Mutating a minibinder against an interferon a3-like protein

The target is an interferon a3-like protein from Osmeridae, the smelt family.

Target sequence: MRSTNLWTLVTLTLCLWNVGTGCTWMERQKGSRSMFQVFNNKTISMLQHMGRRVEGDRSSGFSGDGLPNFLSKQHNQALHLKAEDKLVFIWHALNGIERLFSSGSSNATRWAQRDVDELMNYLFRQNTQVHQCLKAMRPTSNAVNKKMKLHFRLMKKSLKNQGYSASAWEEVRRVVLAHLLRLDVLAARIFKA

Starting binder: SAEVVRERILQLARRFLANGNEDAADDLWDALSDIQDGLLPESEEKEAMSELLFEFDEIEAAQ

Modelled complex:
């Protein structure tokens, strides 16, 4: 850049802004959480609200030890991935979650339809924004992506095989909560210091 | 935008479910996921999703 005028600076700024916009969803704001974390925490709160409240359940925050060992292992391994591969892991988890809640009727639950609809809007927003950031980074796929996709496919099959019962949906809610809590940790560390 | 087309695809998938055609909804989701896994540029992604929407709109009309 040997010669710089105002038009060139405006053009370069717009180009940089467009690239940054593709990943700013995952970037922490000064002194605060990323937009991902803001929306993820709201989604967590909505899932907790939709479930039956038990004093121990609310005060402990979760039966977080309720994740199968396989899933806990996948999340632990993801903490050591490069930023782009962490983002692939996060997106496949979100995409699987969105698909689960789109997979069939939750009418057997006591969940208010308005709460389900609002949850779906948050998941759509998160999925869309994370995918846009992922496209900006253009990572290669890996085996962790395939395992996450398989996990959610099996969850969907289990939900269907149980006839979309209230108890099957409550298990989905608990497992999804566990995922989102772990994704909050992963997202906070995506561009590790 | 690809986001708008994706929203229409999801609405179509829910209509298939409401009509009892779970297999079409699953096929539509699988195809959408394959497109998104490709990490295509915006215009190519929108085109692929629009073609998918058109094909499944025809399936809905035929049921």
């Amino acid at each position: 850049m040997r010669s710089t005028n105002l038009w060139t600076l405006v053009t370069l700024t717009l180009c940089l802004w467009n690239v940054g916009t593709g990943c700013t969803w995952m970037e922490r704001q000064k002194g605060s959480r990323s937009m991902f974390q803001v929306f993820n925490n709201k989604t967590i709160s909505m899932l907790q609200h939709m479930g039956r409240r038990v004093e121990g359940d609310r005060s402990s925050g979760f039966s977080g030890d309720g994740l199968p060992n396989f899933l806990s292992k996948q999340h632990n391994q993801a903490l050591h991935l490069k930023a782009e591969d962490k983002l692939v892991f996060i997106w496949h988890a979100l995409n699987g979650i969105e698909r689960l809640f789109s997979s069939g009727s939750s009418n057997a639950t006591r969940w208010a339809q308005r709460d389900v609809d609002e949850l779906m809007n948050y998941l759509f927003r998160q999925n869309t924004q994370v995918h846009q950031c992922l496209k900006a980074m253009r990572p290669t796929s890996n085996a962790v992506n395939k395992k996450m996709k398989l996990h959610f496919r099996l969850m969907k099959k289990s939900l269907k095989n149980q006839g979309y019962s209230a108890s099957a949906w409550e298990e989905v809610r608990r497992v999804v909560l566990a995922h989102l809590l772990r994704l909050d940790v992963l997202a906070a560390r995506i561009f590790k210091a | 935008s690809a986001e708008v087309v994706r929203e229409r695809i999801l609405q179509l998938a829910r209509r298939f479910l409401a009509n009892g055609n779970e297999d079409a909804a699953d096929d539509l989701w699988d195809a959408l996921s394959d497109i998104q896994d490709g990490l295509l540029p915006e215009s190519e992604e929108k085109e692929a999703m629009s073609e998918l929407l058109f094909e499944f709109d025809e399936i809905e009309a035929a049921q």

Nothing here was measured: all structures and effects on binding are computed predictions.

The first variant changes the binder's Leu10 to Met, Leu17 to His and Glu42 to Ser. Computed scoring places it far below its parent, the starting design. In the parent, Leu10 and Leu17 of helix 1 rest on the target's Phe124 and Ser103, while Glu42 of helix 3 pairs with target Lys135. The variant has no reliable bound structure, so contacts cannot explain the loss, and the parent stays.

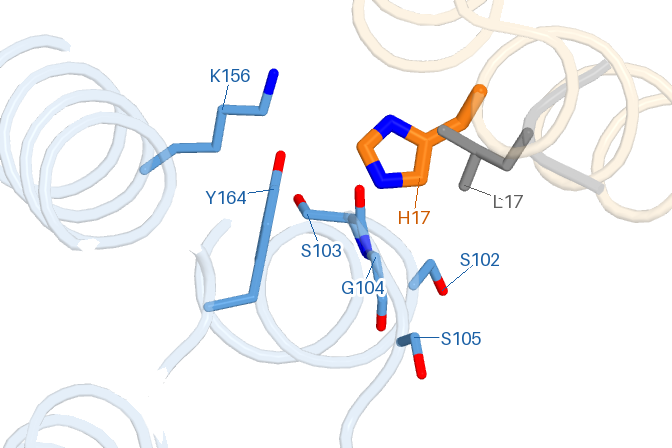
Leu17 to His, overlaid on the parent's pose near target Ser103 and Gly104, with the old side chain gray, the new one orange and target residues blue. Only one of the repeated predictions is pictured each time, with dashes for its possible hydrogen bonds; the text counts only contacts that most of the models share.

Glu22 to Gln and Trp29 to Phe both lie in helix 2. This variant's predicted grip on the target is much looser. Gln22 keeps a hydrogen bond to target Tyr164 but, being neutral, gives up the salt bridge to target Lys156. The smaller ring of Phe29 still covers the target's Arg99 and Ser102 but no longer reaches its Glu98. Either loss could matter, and neither mutation is kept.

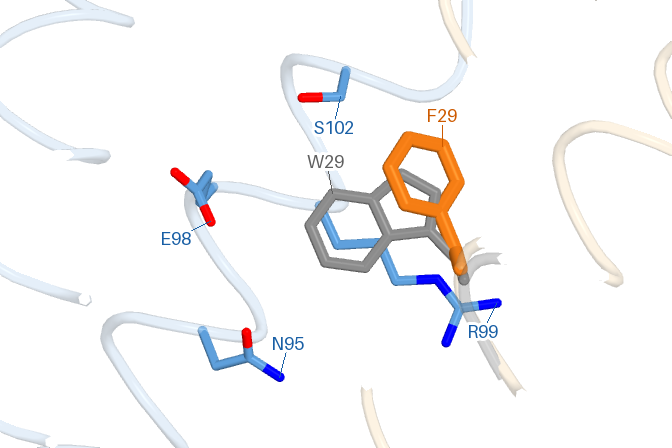
Trp29 to Phe, with target Asn95, Glu98, Arg99 and Ser102.

Under Arg6 to Tyr in helix 1 and Gln36 to Lys in helix 2, predicted affinity goes down. Tyr6 still lies against target Phe124, but the salt bridge to target Glu98 becomes a hydrogen bond. Lys36 makes the same contacts as glutamine, with the target's Trp91 and His131. The lost charge pair is a plausible cause, though it is not isolated. The parent is unchanged.

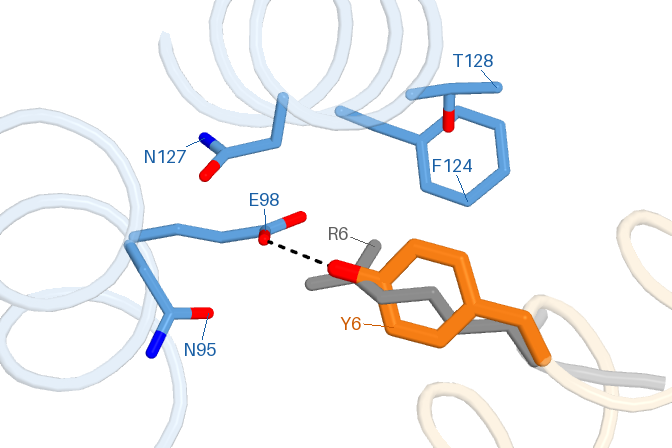
Arg6 to Tyr, with target Glu98, Phe124, Asn127 and Thr128.

Applied together, Glu7 to Tyr, Leu17 to Ala and Gln36 to Phe are predicted to be strongly beneficial. Tyr7 meets target Phe124, and Phe36 meets target Trp91 and His131. These partners are unchanged, but aromatic rings probably suit them better than polar side chains do. Ala17 touches target Gly104 as well as Ser103, suggesting that a small residue lets helix 1 settle closer. Consistent with that, the binder's Leu10 gains packing against target Glu98 and Met120, and its Arg14 forms a backbone hydrogen bond with target Ser102. Binder Glu42 loses its salt bridge. The credit cannot be divided, and all three mutations enter the new parent.

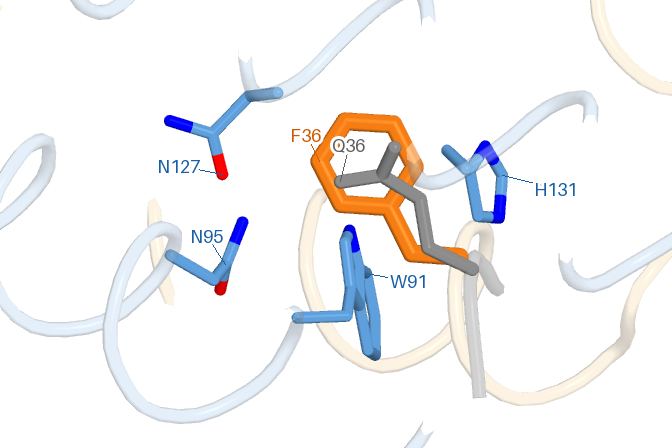
Gln36 to Phe, with target Trp91, Asn95, Asn127 and His131.

Scoring of Arg14 to Lys with Glu22 to Arg puts predicted binding far below the parent's. Arg14 paired with target Asp117 and lay against target Met120, whereas the shorter lysine only touches target Ser102. Positive charge alone seems insufficient here. Arg22 still contacts target Tyr164 but brings a like charge toward the target's Lys156 and Lys160. Both mutations are dropped.

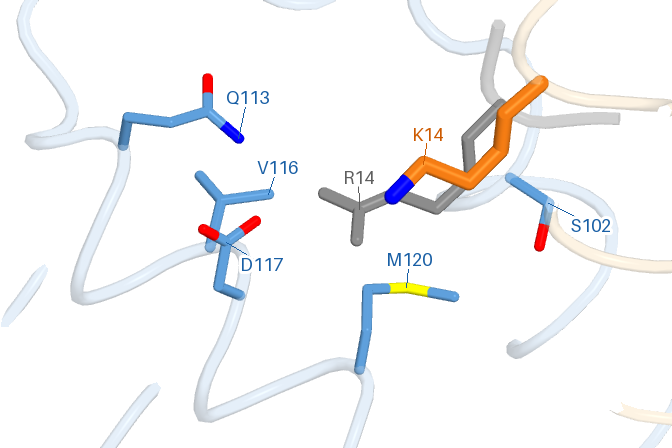
Arg14 to Lys, with target Ser102, Asp117 and Met120.

With Tyr7 to Met and Ala25 to Gln, the modelled grip is far looser. The binder adopts a different pose, in which neither new residue holds a lasting contact. Before, Tyr7 lay on target Phe124 and Ala25, in helix 2, on target Ser103. Losing the ring or crowding the serine could each displace the binder. The parent stands.

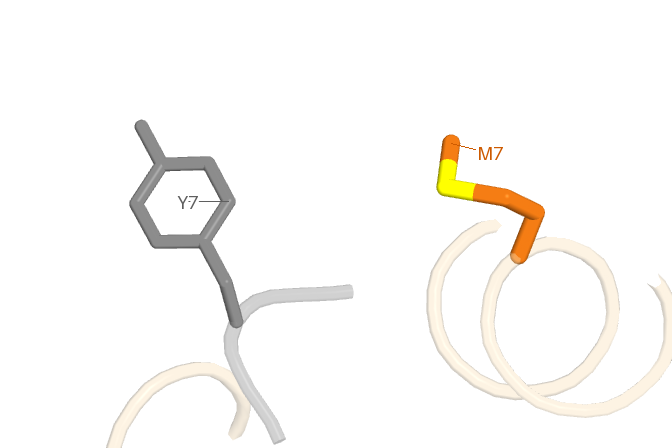
Tyr7 to Met, with the old binder overlaid on the new pose and no target residue near enough to draw.

Under Glu3 to Leu, Tyr7 to Met and Trp29 to Asp, expected affinity falls sharply. No trustworthy pose emerges, so only the old contacts are known: Glu3 with target Thr128, Tyr7 with target Phe124, and Trp29 with target Glu98, Arg99 and Ser102. Removing two aromatic rings probably strips away much of the packing. None of the three is kept.

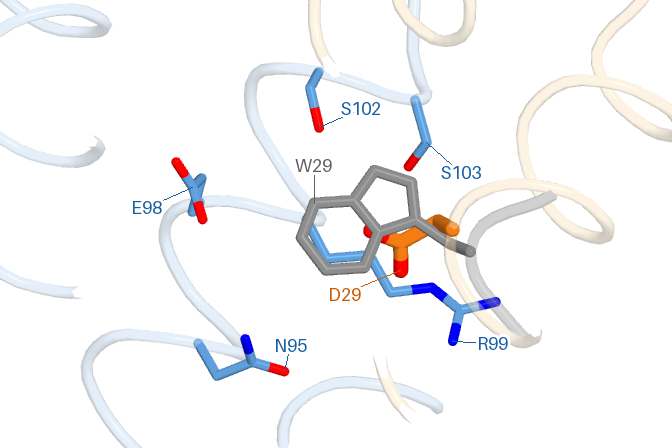
Trp29 to Asp, overlaid on the parent's pose beside target Glu98, Arg99 and Ser102.

Glu22 to Asp and Asp37 to Glu are together predicted to benefit binding. Both keep their charge and change only their reach. The shorter Asp22 adds a hydrogen bond to its packing against target Tyr164. The longer Glu37, late in helix 2, keeps the salt bridge to target Lys149 and also lies against the target's Trp91 and His92. Nearby, binder Ser33 gains a hydrogen bond to target Asn95. This variant becomes the parent.

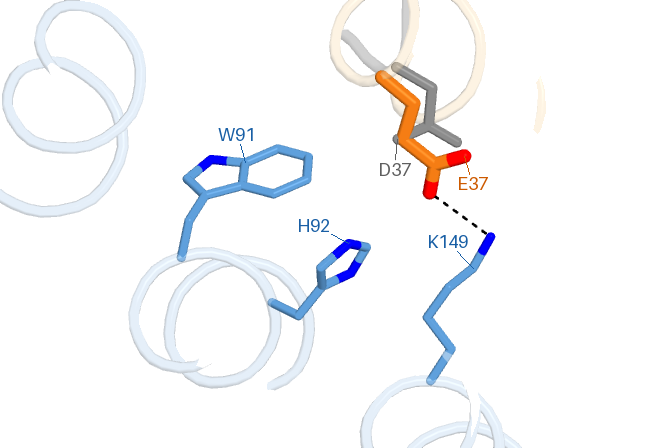
Asp37 to Glu, with target Trp91, His92 and Lys149.

Computed scoring places Arg14 to Glu with Asp26 to Glu far below the parent. Reversing the charge at position 14 removes the salt bridge to target Asp117, along with the packing on target Met120 and the backbone bond to target Ser102. Glu26, in helix 2, still pairs with the target's Arg99 and Lys156, though it loses a backbone hydrogen bond. Position 14 is the likelier cause, and the pair is discarded.

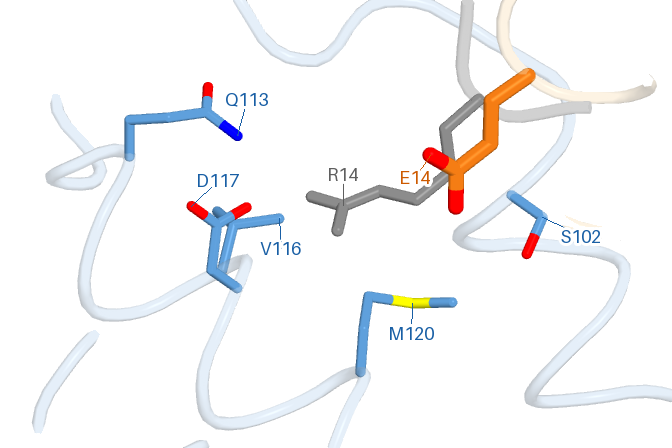
Arg14 to Glu, with target Ser102, Asp117 and Met120.

With Ser33 to Asp and Ala48 to Leu, the predicted grip is about as tight as before. Asp33 keeps the hydrogen bond to target Asn95 and adds a salt bridge to target Arg99. That arginine already pairs with the binder's Asp26 and Asp30, which may be why another acid adds little. Position 48, in helix 3, stays off the target as either residue. The parent is retained.

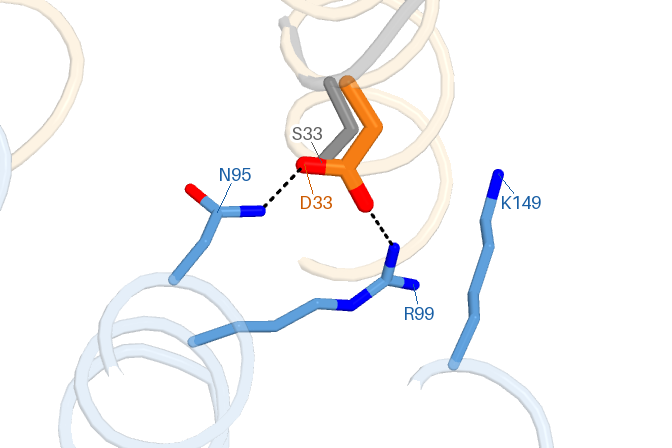
Ser33 to Asp, with target Asn95, Arg99 and Lys149.

Under Trp29 to Glu and Asp30 to Gln, modelled affinity drops steeply. Glu29 preserves the hydrogen bond to target Ser102 but loses the packing on target Glu98, whose charge it shares. Gln30 reduces a salt bridge with target Arg99 to a hydrogen bond. Polar contacts seem a poor substitute for a broad ring and a charge pair, and neither mutation goes forward.

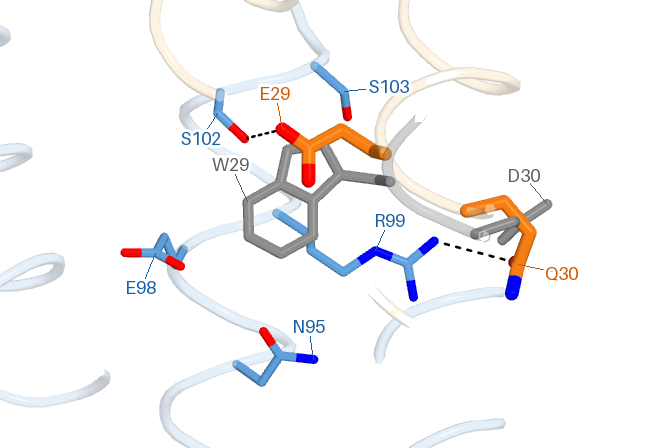
Trp29 to Glu and Asp30 to Gln, with target Glu98, Arg99, Ser102 and Ser103.

The combination of Tyr7 to Ser, Arg14 to Tyr and Trp29 to Thr is predicted to be highly detrimental. Ser7 still touches target Phe124, but has little surface to offer. Tyr14 hydrogen-bonds to target Gln113, giving up the target's Asp117 and Met120. Thr29 contacts the target's Ser102 and Ser103 but leaves its Glu98 and Arg99. Any of these could contribute, and the parent stays.

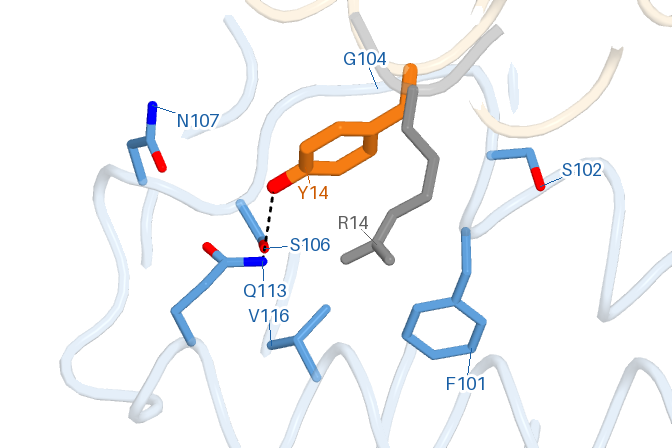
Arg14 to Tyr, with target Ser102, Gln113 and Val116.

Scoring of Ala17 to Ser, Ala25 to Phe and Asp30 to Gln predicts binding far below the parent's. There is no dependable pose to inspect. In the parent, both alanines sit against the target loop at Ser103, where a phenyl ring may not fit, and Asp30 supplies a charge for target Arg99 that glutamine lacks. The variant is set aside.

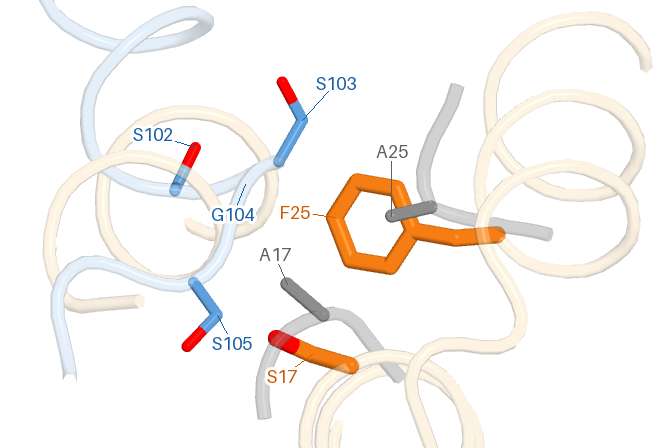
Ala17 to Ser and Ala25 to Phe, overlaid on the parent's pose beside target Ser102 to Ser105.

Leu40 to Ala, in the loop after helix 2, and Glu45 to Gln, in helix 3, give a much looser predicted grip. Both original residues held target Lys135, Leu40 through a backbone hydrogen bond and Glu45 through a salt bridge. Ala40 drifts out of contact, and Gln45 bonds to target His131 instead. Releasing the lysine probably unfastens this end of the interface. Neither mutation is kept.

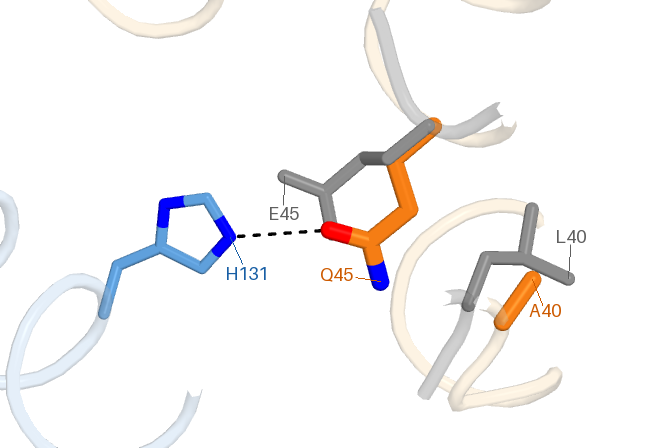
Glu45 to Gln and Leu40 to Ala, with the old binder overlaid on the new pose and target His131 drawn.

Under Leu40 to Lys and Glu45 to Tyr, computed affinity goes down by a wide margin. Lys40 makes no lasting contact, and Tyr45 rests on target His131. Quite different side chains thus lose the same links to target Lys135, which supports its importance without separating the two positions. The parent remains.

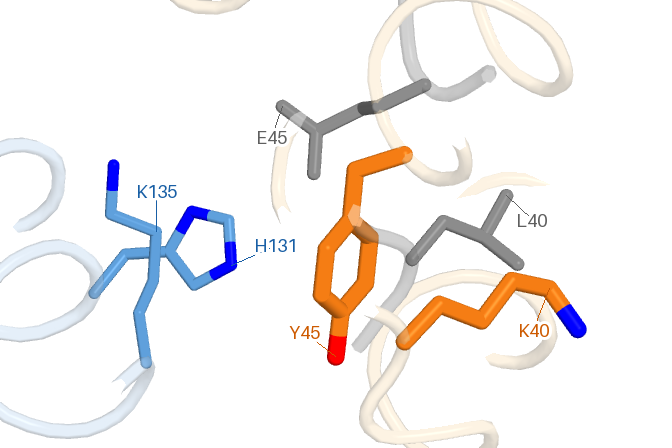
Glu45 to Tyr and Leu40 to Lys, with target His131 and Lys135.

Ala17 to Leu, Asp22 to Glu and Glu37 to Asp, all returns to starting residues, are predicted to be very detrimental. Leu17 loses target Gly104, and binder Leu10 and Arg14 lose some packing. Glu22 gains a salt bridge to target Lys160, while Asp37 keeps target Lys149 but leaves the target's Trp91 and His92. The drop is larger than the earlier gain from positions 22 and 37, hinting that the small residue at 17 matters too. The reversions are dropped.

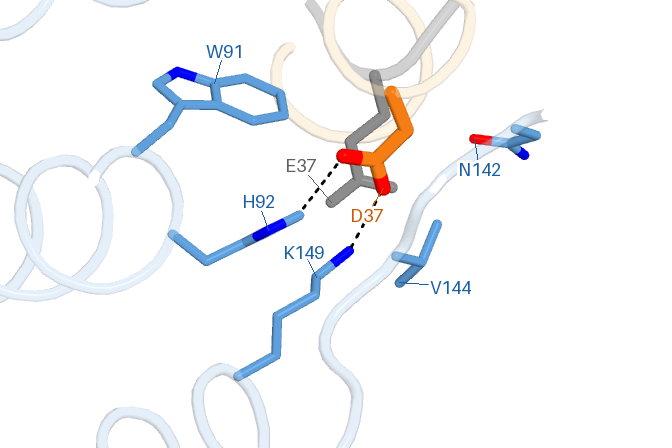
Glu37 to Asp, with target Trp91, His92, Val144 and Lys149.

Computed scoring places Glu37 to Gln with Leu39 to Ala about level with the parent. Gln37 only grazes target Lys149, and Ala39, in the loop, no longer rests on the target's Leu134 and Lys135. The contacts do not explain why so little changes. These may be dispensable interactions, which cautions against crediting Glu37 alone for the earlier gain. The parent is kept.

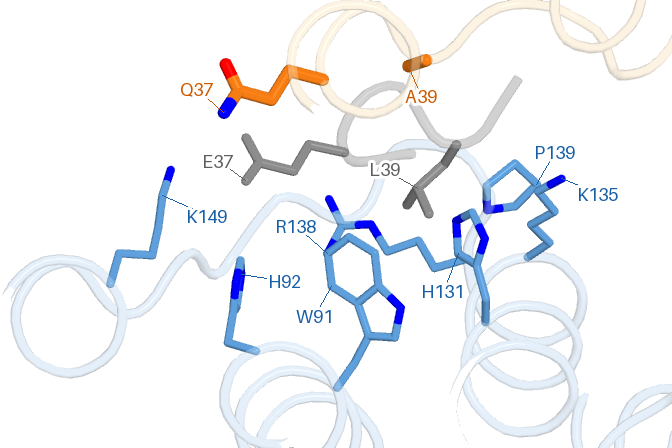
Glu37 to Gln and Leu39 to Ala, with target Trp91, His92, Lys135 and Lys149.

With Asp22 to Asn, Ala25 to Ile and Leu39 to Met, the expected grip is far looser. No pose can be trusted, so the cause is uncertain. Asn22 removes a charge beside target Tyr164, and the branched Ile25 may crowd target Ser103. Met39 seems a less likely cause, since alanine was tolerated there. None is carried forward.

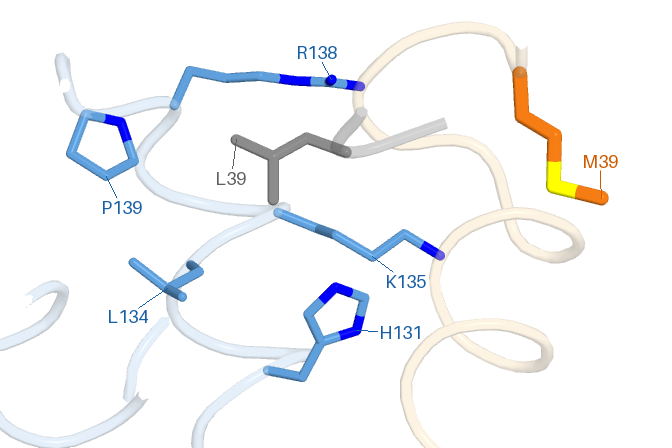
Leu39 to Met, overlaid on the parent's pose near target Leu134, Lys135 and Pro139.

The best design overall carries Glu7 to Tyr, Leu17 to Ala, Glu22 to Asp, Gln36 to Phe and Asp37 to Glu. It is predicted to bind far better than the start, with a confidently modelled interface.

Final binder: SAEVVRYRILQLARRFAANGNDDAADDLWDALSDIFEGLLPESEEKEAMSELLFEFDEIEAAQ

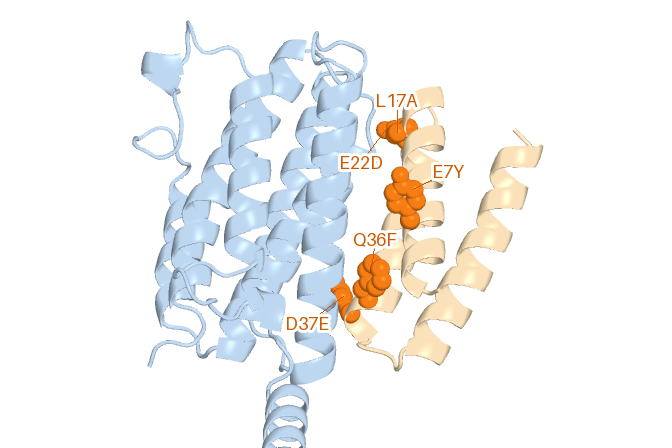
The final complex, with the target pale blue, the binder pale orange and side chains that differ from the start as orange spheres.

Since every variant combined mutations, the lessons for single positions are inferences. The predictions favor aromatic binder residues at three sites: Tyr7 against target Phe124, Trp29 across target Glu98, Arg99 and Ser102, and Phe36 against target Trp91 and His131. They favor alanine at binder positions 17 and 25, where the target loop around Ser103 seems to leave little room.

They also favor matched charges: binder Arg6 and Arg14 for target Glu98 and Asp117, binder Asp26 and Asp30 for target Arg99, and binder Glu45, with the backbone bond of Leu40, for target Lys135. Binder Asp22 appears to suit target Tyr164, while positions 33, 37, 39 and 48 look more forgiving. The changes to avoid, by these predictions, are replacing Trp29 or Arg14, enlarging either alanine, and letting go of the target's Lys135.